The target was an NADH oxidase from a Flavobacteriales bacterium, possibly a single domain of the enzyme. Its site was built from helices and adjoining loops, and mixed acidic, basic and hydrophobic side chains.

Target sequence: MTAEELKNKIDKKSNIQIIDLREEYEFEDGSICNTNIPMGEVINRLHEINNKGEVVMFCKSGKRSKSMVFMLQKKFGLKHIQQLEGGYEAWCENN

The starting binder was an antibody Fv: VH: QVQLQESGPGLVAPSQSLSITCTVSGFSLTRYQVNWVRQPPGKGLEWLGMIAENGSTKYNSALKSRLSISKDNSKSQVFLKMNSLHTDDTARYYCARGDEDNLDYWGQGTTVTVSS VL: DIVLTQSPASLSASVGETVTITCRASGNVYLNNAWYQQKQGKSPQLLVYYLDRLADGVPSRFSGSGSGTQYSLKINSLQPDDFGSYYCQHYESGVITFGGGTKLEIK

Here is the predicted structure of the unmutated complex.
């Protein structure tokens, strides 16, 4: 999902769960959302992630979220989860 | 080109303080962490601490009372200070760039010997 | 705090052999791990991160794997240039922990 696509979904008030995978200090400096699950905590906190519908995960540049989404899709069967391409950096450039 | 270079005193007496400067180029200190790692002769790597993009710091809990990390974003410099030196603090000291939890670029390191 | 136990501490192998170095963590680490290579007299270099991702320029004969509390670095077809020390890493909440290291000697 691109930053432009996510912006459109937010503006249309679509039912989408947005998860910030960055560390707490990064989240506290500013985020797209109010939900922070650092990448190292995700597997232990899967119950906080919607089982269906749209879910998008992001990090700083997309590196953490690309690896986490791949693991969740391939090893945990959570095919509905996407990443934000280019992460928070791409979001900030477009907004 | 991303580069990090350490500059330190070489030889320091016990009980005194160590100050090392890491000068960086090819990236901004407002966008990346910098970490400090040391390696005693013939031994493994020991993480000392880091300074985040926003200036917050974390330290090795065993050394926290003796460590201070600071930076000057405009000069592209990161500073390590360690107080109350002991001969066991003899090591090669590295600074390294932190990118999303990993140390992707390292300086060449500077050797500090703590001896009378 | 996560404790990392790296094994073996030293290893000798011939060129062309395959070796595996293991890191065991005191808790689940999943993707918050990395491997570093340090050639003698040189700085460490990032080799593998997020379990199985190769850093830029790292040959595909290196691979990472693991699950839960244990992860491994595998080196296929050892080359003379692979001589050196290897360190595993865990990262959590701004804190880095290194394994004790493995010294790889090529016969």
């Amino acid at each position: 999902m691109t930053a432009e696509e996510l912006k459109n979904k937010i503006d249309k008030k679509s039912n989408i769960q947005i998860i910030d995978l960055r560390e707490e200090y990064e989240f506290e400096d500013g985020s797209i959302c109010n939900t922070n699950i650092p990448m190292g905590e995700v597997i232990n906190r899967l119950h906080e992630i919607n089982n269906k519908g749209e879910v998008v995960m992001f990090c700083k540049s997309g590196k953490r979220s690309k690896s986490m989404v791949f693991m969740l899709q391939k090893k945990f069967g959570l095919k509905h989860i996407q990443q934000l391409e280019g992460g928070y950096e791409a979001w900030c450039e477009n907004n | 080109q991303v580069q990090l270079q350490e500059s330190g005193p070489g030889l320091v007496a016990p009980s005194q303080s160590l100050s090392i400067t890491c000068t960086v180029s090819g990236f901004s200190l407002t966008r990346y962490q910098v970490n400090w790692v040391r390696q005693p002769p013939g031994k493994g790597l020991e993480w000392l601490g880091m300074i985040a993009e926003n200036g917050s710091t974390k330290y090795n809990s065993a050394l926290k009372s003796r460590l201070s990390i600071s930076k000057d974003n405009s000069k592209s410099q990161v500073f390590l200070k360690m107080n109350s030196l002991h001969t066991d603090d003899t090591a090669r000291y590295y600074c390294a760039r932190g990118d999303e939890d990993n140390l992707d670029y390292w300086g060449q390191g500077t050797t500090v010997t703590v001896s009378s | 705090d996560i404790v990392l136990t790296q094994s073996p501490a030293s290893l000798s192998a011939s060129v062309g052999e395959t070796v595996t170095i293991t890191c065991r963590a005191s808790g689940n680490v999943y993707l918050n791990n990395a491997w570093y290579q340090q050639k003698q007299g040189k700085s460490p270099q990032l080799l593998v991160y997020y379990l199985d991702r190769l850093a830029d320029g790292v040959p595909s004969r290196f691979s990472g794997s693991g699950s839960g509390t244990q992860y491994s670095l595998k080196i296929n077809s050892l080359q003379p240039d692979d001589f050196g020390s290897y360190y595993c890493q865990h990262y959590e909440s701004g804190v880095i922990t290194f394994g004790g290291g493995t010294k790889l000697e090529i016969k």

Every structure and outcome here came from computation, and none from experiment. Numbering is sequential along each chain; binder residues are marked VH or VL, and unmarked residues are the target's. Each design was made from the best so far, called the parent.

VL Leu51 to Val was predicted to be harmful. The leucine had only grazed Met71, and the shorter valine made no lasting contact. VL Tyr49 settled against Lys63, but hydrogen bonds from VL Arg53 to Ser67 and from the VL Ser93 backbone to Glu23 disappeared, so the cost may have been indirect.

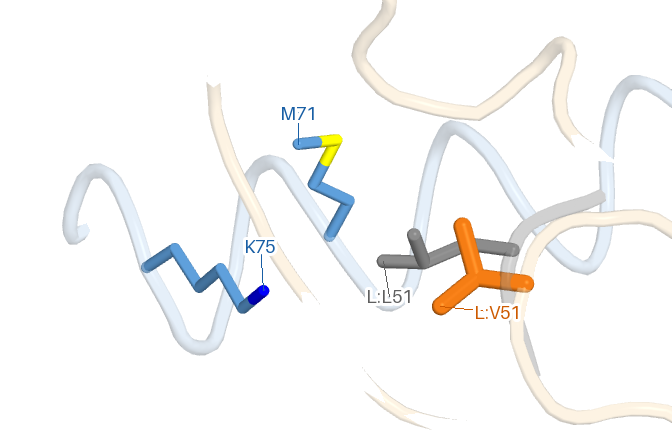
VL Leu51 to Val near Met71 and Lys75, with the old side chain gray, the new one orange and target residues blue. Here and below, any dashes link polar atoms that lie close in one sampled model; the text follows the consensus of the predictions, so the two can differ.

VH Arg31 to Phe with VH Tyr32 to Ile underperformed in silico. VH Phe31 kept the backbone hydrogen bond to Lys60 but could not replace the arginine's salt bridge to Glu89, a plausible cause. VH position 32 only brushed Lys60 with either side chain.

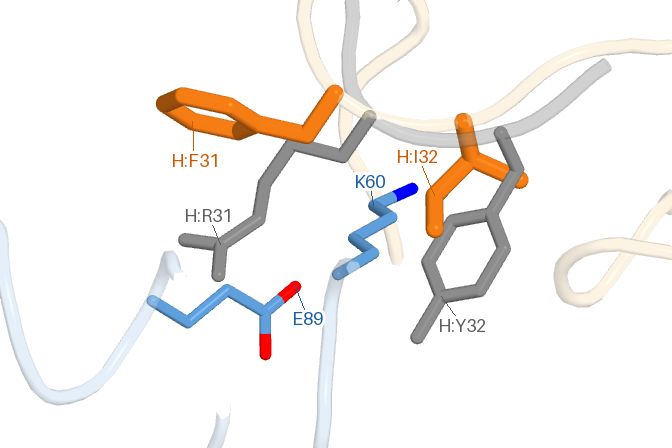
VH Arg31 to Phe and VH Tyr32 to Ile, with Lys60 and Glu89.

The design with VH Asp101 to Asn and VL Tyr30 to Val was expected to be a stronger binder and became the parent. The aspartate had sat near Glu23, so a neutral amide probably relieved repulsion. The valine kept the tyrosine's contact with Ile43 and added Gly40. VH Asp99 gained a salt bridge to Lys60 and VH Glu100 met Lys63, although VL Ser93 lost its bond to Glu23. Either mutation could have been responsible.

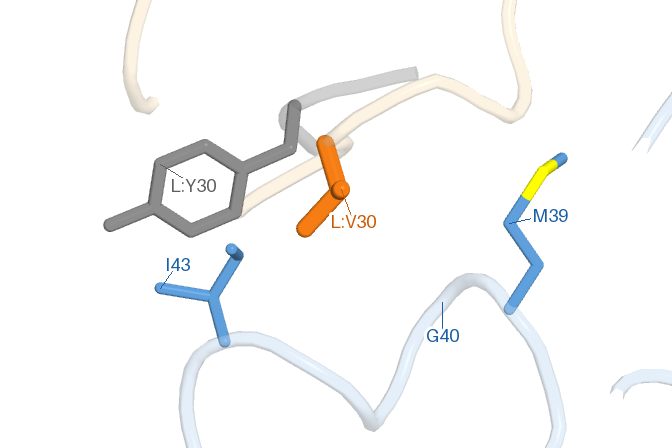
VL Tyr30 to Val beside Met39, Gly40 and Ile43.

With VL Tyr50 to Glu, predicted affinity was much lower. The ring had lain against Met39, Lys63, Arg64 and Ser67, whereas glutamate only hydrogen-bonded to Ser67 and paired with neither basic residue. VH also lost polar contacts with Tyr25, Lys60 and the Ser61 backbone. This patch seemed to need a broad surface against its long side chains more than a countercharge.

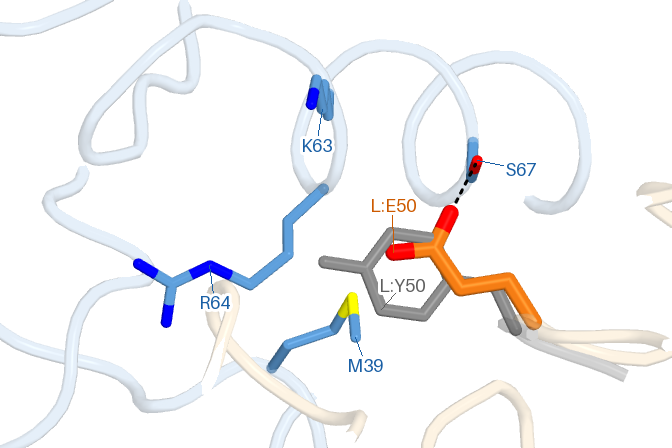
VL Tyr50 to Glu among Met39, Lys63, Arg64 and Ser67.

VH Asn101 to Arg with VL Tyr91 to His was far inferior by the score. Arginine turned a glancing contact with Glu23 into a salt bridge, but histidine gave up the tyrosine's packing there, and VH Asp99 lost its bridge to Lys60. A long cation so near Arg64 may have unsettled CDR-H3.

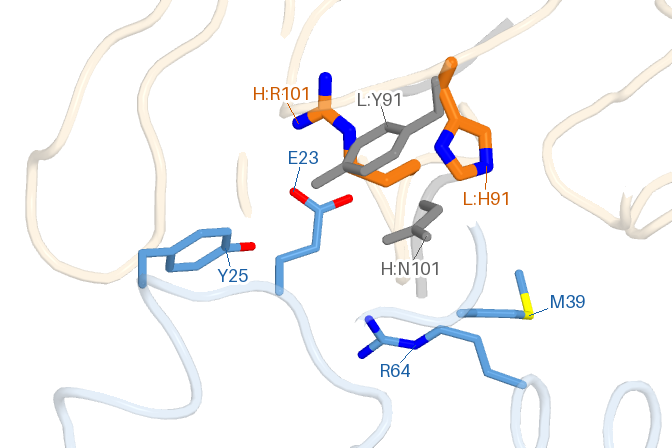
VH Asn101 to Arg and VL Tyr91 to His, with Glu23, Tyr25, Met39 and Arg64.

VH Asn54 to Tyr plus VL Ala55 to Glu outperformed the parent in silico, and both were carried forward. The tyrosine rested on Asp29 as the asparagine had, and VL position 55 stayed out of steady contact. The gain perhaps arose elsewhere: VH Glu100 acquired hydrogen bonds to the backbone of Gly62 and Lys63, and VL Tyr91 bonded to Tyr25.

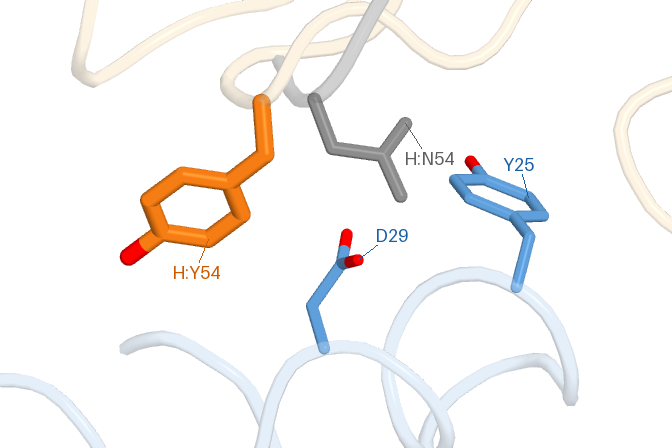
VH Asn54 to Tyr near Tyr25 and Asp29.

Combining VH Glu100 to Asp with VL Tyr91 to Arg was predicted to be very harmful. Aspartate kept the Ser61 side-chain bond and the Arg64 salt bridge but lost the backbone bonds to Ser61, Gly62 and Lys63, probably because it is a methylene shorter. The arginine, meanwhile, surrendered the tyrosine's Glu23 packing and Tyr25 hydrogen bond, and VH Asn101 no longer bonded to Arg64.

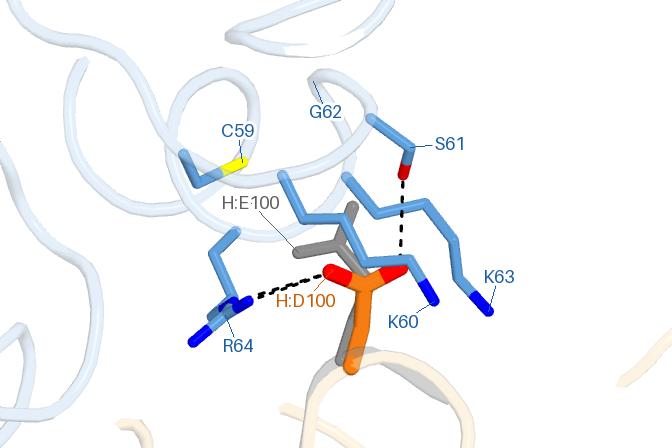
VH Glu100 to Asp against the stretch from Cys59 to Arg64.

VH Gln33 to Glu gave higher predicted affinity and was kept. The hydrogen bond to Tyr25 persisted, and the side chain now also packed against that residue. A carboxylate is a better acceptor for a phenolic hydroxyl than an amide is, which may have outweighed the nearby negative charge of Glu26.

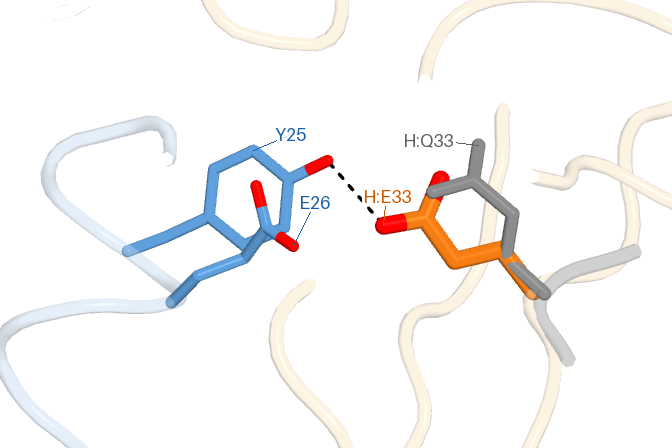
VH Gln33 to Glu beside Tyr25 and Glu26.

VH Ser56 to Ile with VL Tyr91 to His was predicted to be harmless, but offered no gain, so the parent stood. Isoleucine loosened the serine's contact with Tyr25, while histidine still lay against Glu23 without bonding to Tyr25. Those particular Tyr25 contacts appeared dispensable.

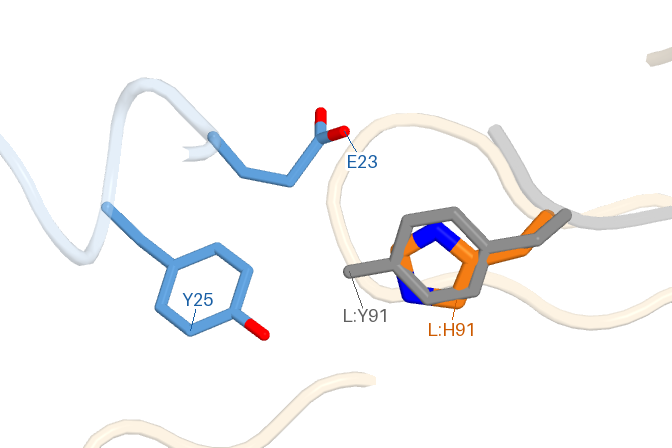
VL Tyr91 to His with Glu23 and Tyr25.

After VH Tyr54 to Gly and VL Ser93 to Gly, predicted affinity was about the same, and neither was kept. Packing on Asp29 largely vanished with the ring, and VH Ser56 slipped off Tyr25. VL Gly93 retained the hydrogen bond to Glu23, which came from its backbone and needed no side chain.

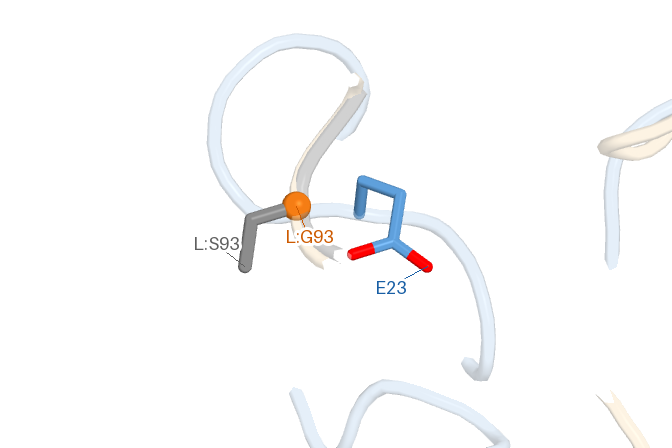
VL Ser93 to Gly next to Glu23.

The design carrying VH Glu53 to Val and VL Tyr50 to Pro was expected to be a much weaker binder. Valine removed a charge near Glu26 but also the salt bridge to Lys60, and proline retained only Ser67 of the ring's partners. CDR-H3 lost bonds to Gly62 and Lys63. New contacts, including a bridge from VL Glu55 to Lys63, evidently did not compensate.

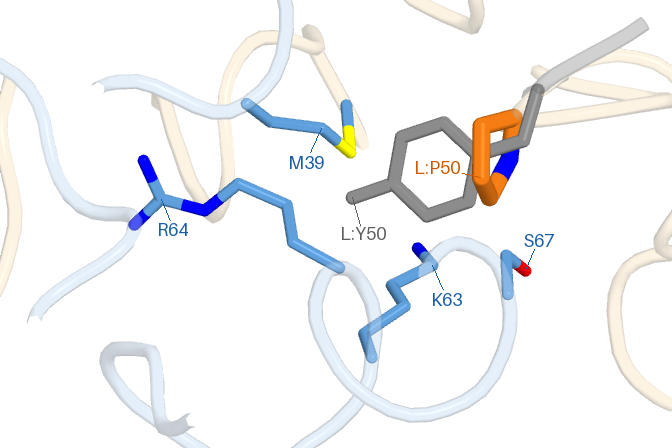
VL Tyr50 to Pro facing Met39, Lys63, Arg64 and Ser67.

VL Tyr50 to Phe with VL Tyr91 to Ser roughly matched the parent in silico and did not replace it. Phenylalanine preserved the packing on Met39, Lys63, Arg64 and Ser67, suggesting that the ring mattered more than its hydroxyl. Serine let go of Glu23 and Tyr25, while VH Asn101 picked up a hydrogen bond to Glu23.

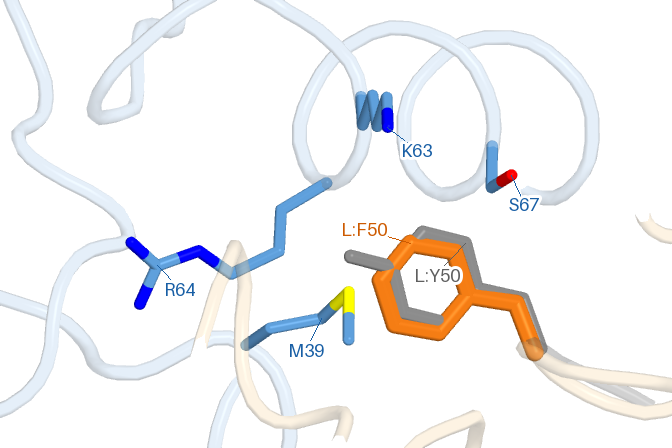
VL Tyr50 to Phe against Met39, Lys63, Arg64 and Ser67.

VH Tyr32 to Ile together with VL Leu31 to Phe underperformed badly in silico. Neither changed partners: the isoleucine skimmed Lys60, and the phenylalanine met Met39, Ser67, Met68 and Met71. Neighbouring VL residues gained packing, but VH Asp99 lost its Lys63 bridge and VH Glu100 its bonds to the Gly62 and Lys63 backbone. The bulkier ring may have shifted how the Fv sat.

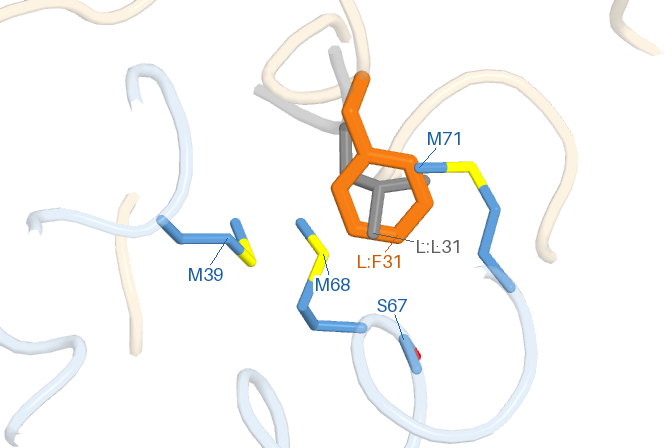
VL Leu31 to Phe among Met39, Ser67, Met68 and Met71.

Pairing VH Ser56 to Ile with VL Leu31 to Arg was inferior by the score. Arginine kept the leucine's partners and hydrogen-bonded to Ser67, while VL Arg53 lost its own bond there. The isoleucine again only grazed Tyr25 and had been tolerated earlier, so a charge among the methionines was the likelier problem.

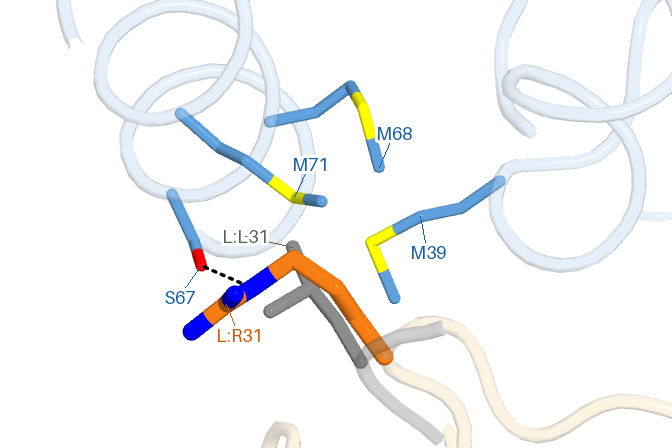
VL Leu31 to Arg with Met39, Ser67, Met68 and Met71.

For VL Asn32 to Ser with VL Tyr50 to Arg, predicted affinity was far lower. The serine, like the asparagine, hardly reached the target. Arginine covered Met39, Lys63 and Arg64 and bonded to Ser67, but placed a positive charge beside basic residues. That may explain why VH Glu100 lost its Gly62 and Lys63 backbone bonds and VH Asn101 its packing on Arg64.

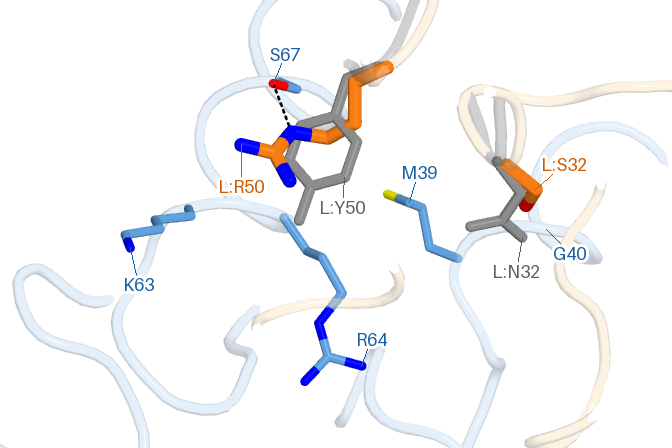
VL Tyr50 to Arg and VL Asn32 to Ser, with Met39, Gly40, Lys63, Arg64 and Ser67.

VH Tyr54 to Gly alone was about level by the score and was not retained. Contact with Asp29 faded, as did some CDR-H3 packing on Lys60 and Arg64. Although the tyrosine had arrived in an improved design, its ring apparently contributed little here.

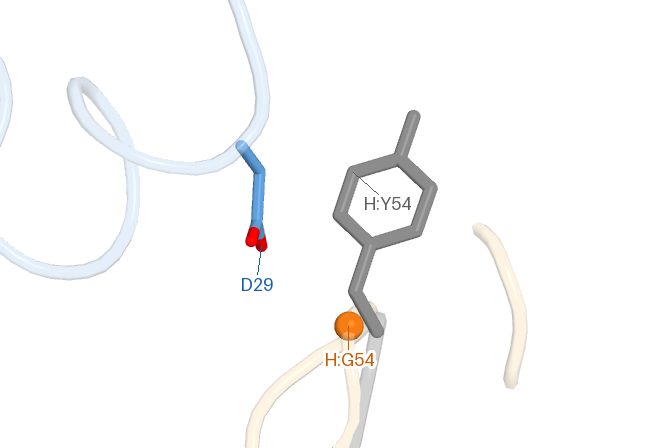
VH Tyr54 to Gly beside Asp29.

VL Asn32 to Leu with VL Tyr50 to Ser was expected to give a weaker binder. Leucine made firmer contact with Gly40, but serine left the ring's patch almost bare, just brushing Ser67. VL Arg53 reached Lys66, while VL Val30 lost Ile43 and VL Ser93 its Glu23 bond. The missing ring was again the likely cause.

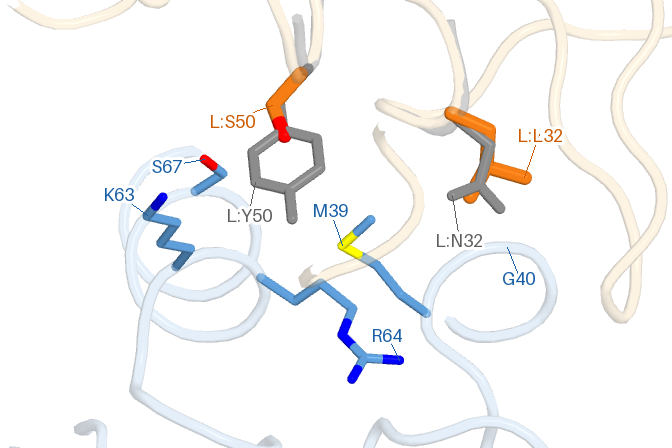
VL Tyr50 to Ser and VL Asn32 to Leu, with Met39, Gly40, Lys63, Arg64 and Ser67.

VH Tyr32 to Ser with VL Tyr91 to Val left predicted affinity essentially unchanged, and the parent stayed. VH position 32 remained marginal to Lys60, and valine abandoned Glu23 and Tyr25. VH Asn101 again bonded to Glu23, possibly offsetting that loss.

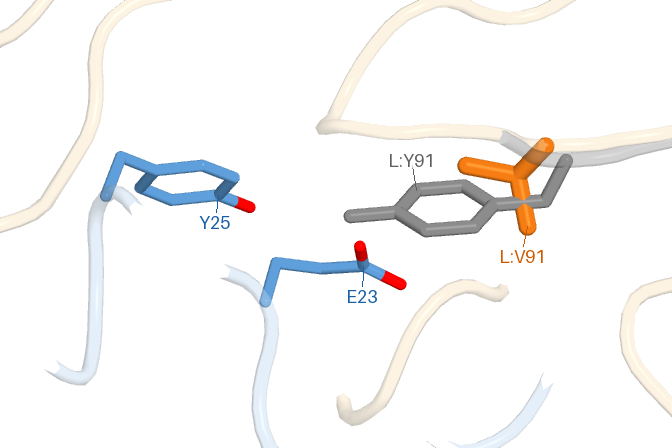
VL Tyr91 to Val near Glu23 and Tyr25.

The best design overall combined VH Gln33 to Glu, VH Asn54 to Tyr, VH Asp101 to Asn, VL Tyr30 to Val and VL Ala55 to Glu. It was expected to be a much stronger binder than the start, and its interface was modelled with confidence.

Its sequence: VH: QVQLQESGPGLVAPSQSLSITCTVSGFSLTRYEVNWVRQPPGKGLEWLGMIAEYGSTKYNSALKSRLSISKDNSKSQVFLKMNSLHTDDTARYYCARGDENNLDYWGQGTTVTVSS VL: DIVLTQSPASLSASVGETVTITCRASGNVVLNNAWYQQKQGKSPQLLVYYLDRLEDGVPSRFSGSGSGTQYSLKINSLQPDDFGSYYCQHYESGVITFGGGTKLEIK

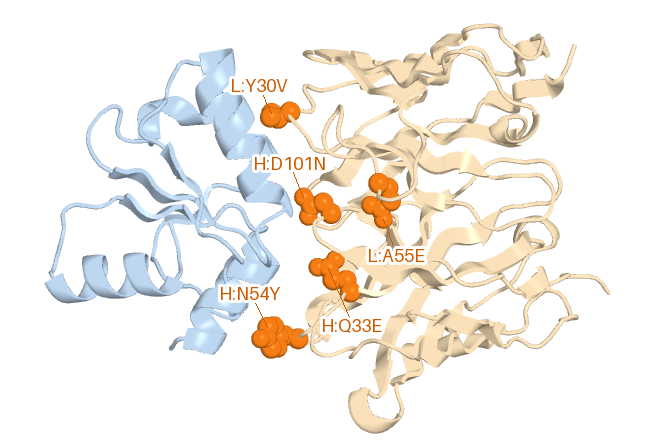
The final complex, with the target pale blue, the binder pale orange and side chains that differ from the start as orange spheres.

Taken together, the predictions favored acidic side chains facing the target's Lys60 to Arg64 stretch. VH Glu53 and VH Asp99 supplied salt bridges, and VH Glu100 reached both Arg64 and the backbone, a grip that loosened in most of the poorest designs. Tyr25 was better served by glutamate than glutamine at VH position 33, the only gain traced to a single mutation. Between Glu23 and Arg64, designs with neutral VH Asn101 fared better than those with either charge, though always alongside another mutation, such as the compact VL Val30 on Gly40 and Ile43.

On VL, the predictions favored an aromatic ring, Tyr or Phe, at position 50 and leucine at position 31 among the methionines. VH positions 54 and 56 and VL positions 91 and 93 were more forgiving. The changes to avoid, several inferred only from paired mutations, were shortening VH Glu100, charging VH position 101, putting extra bulk or a positive charge at VL position 31, and trading the ring at VL position 50 for a small or charged side chain.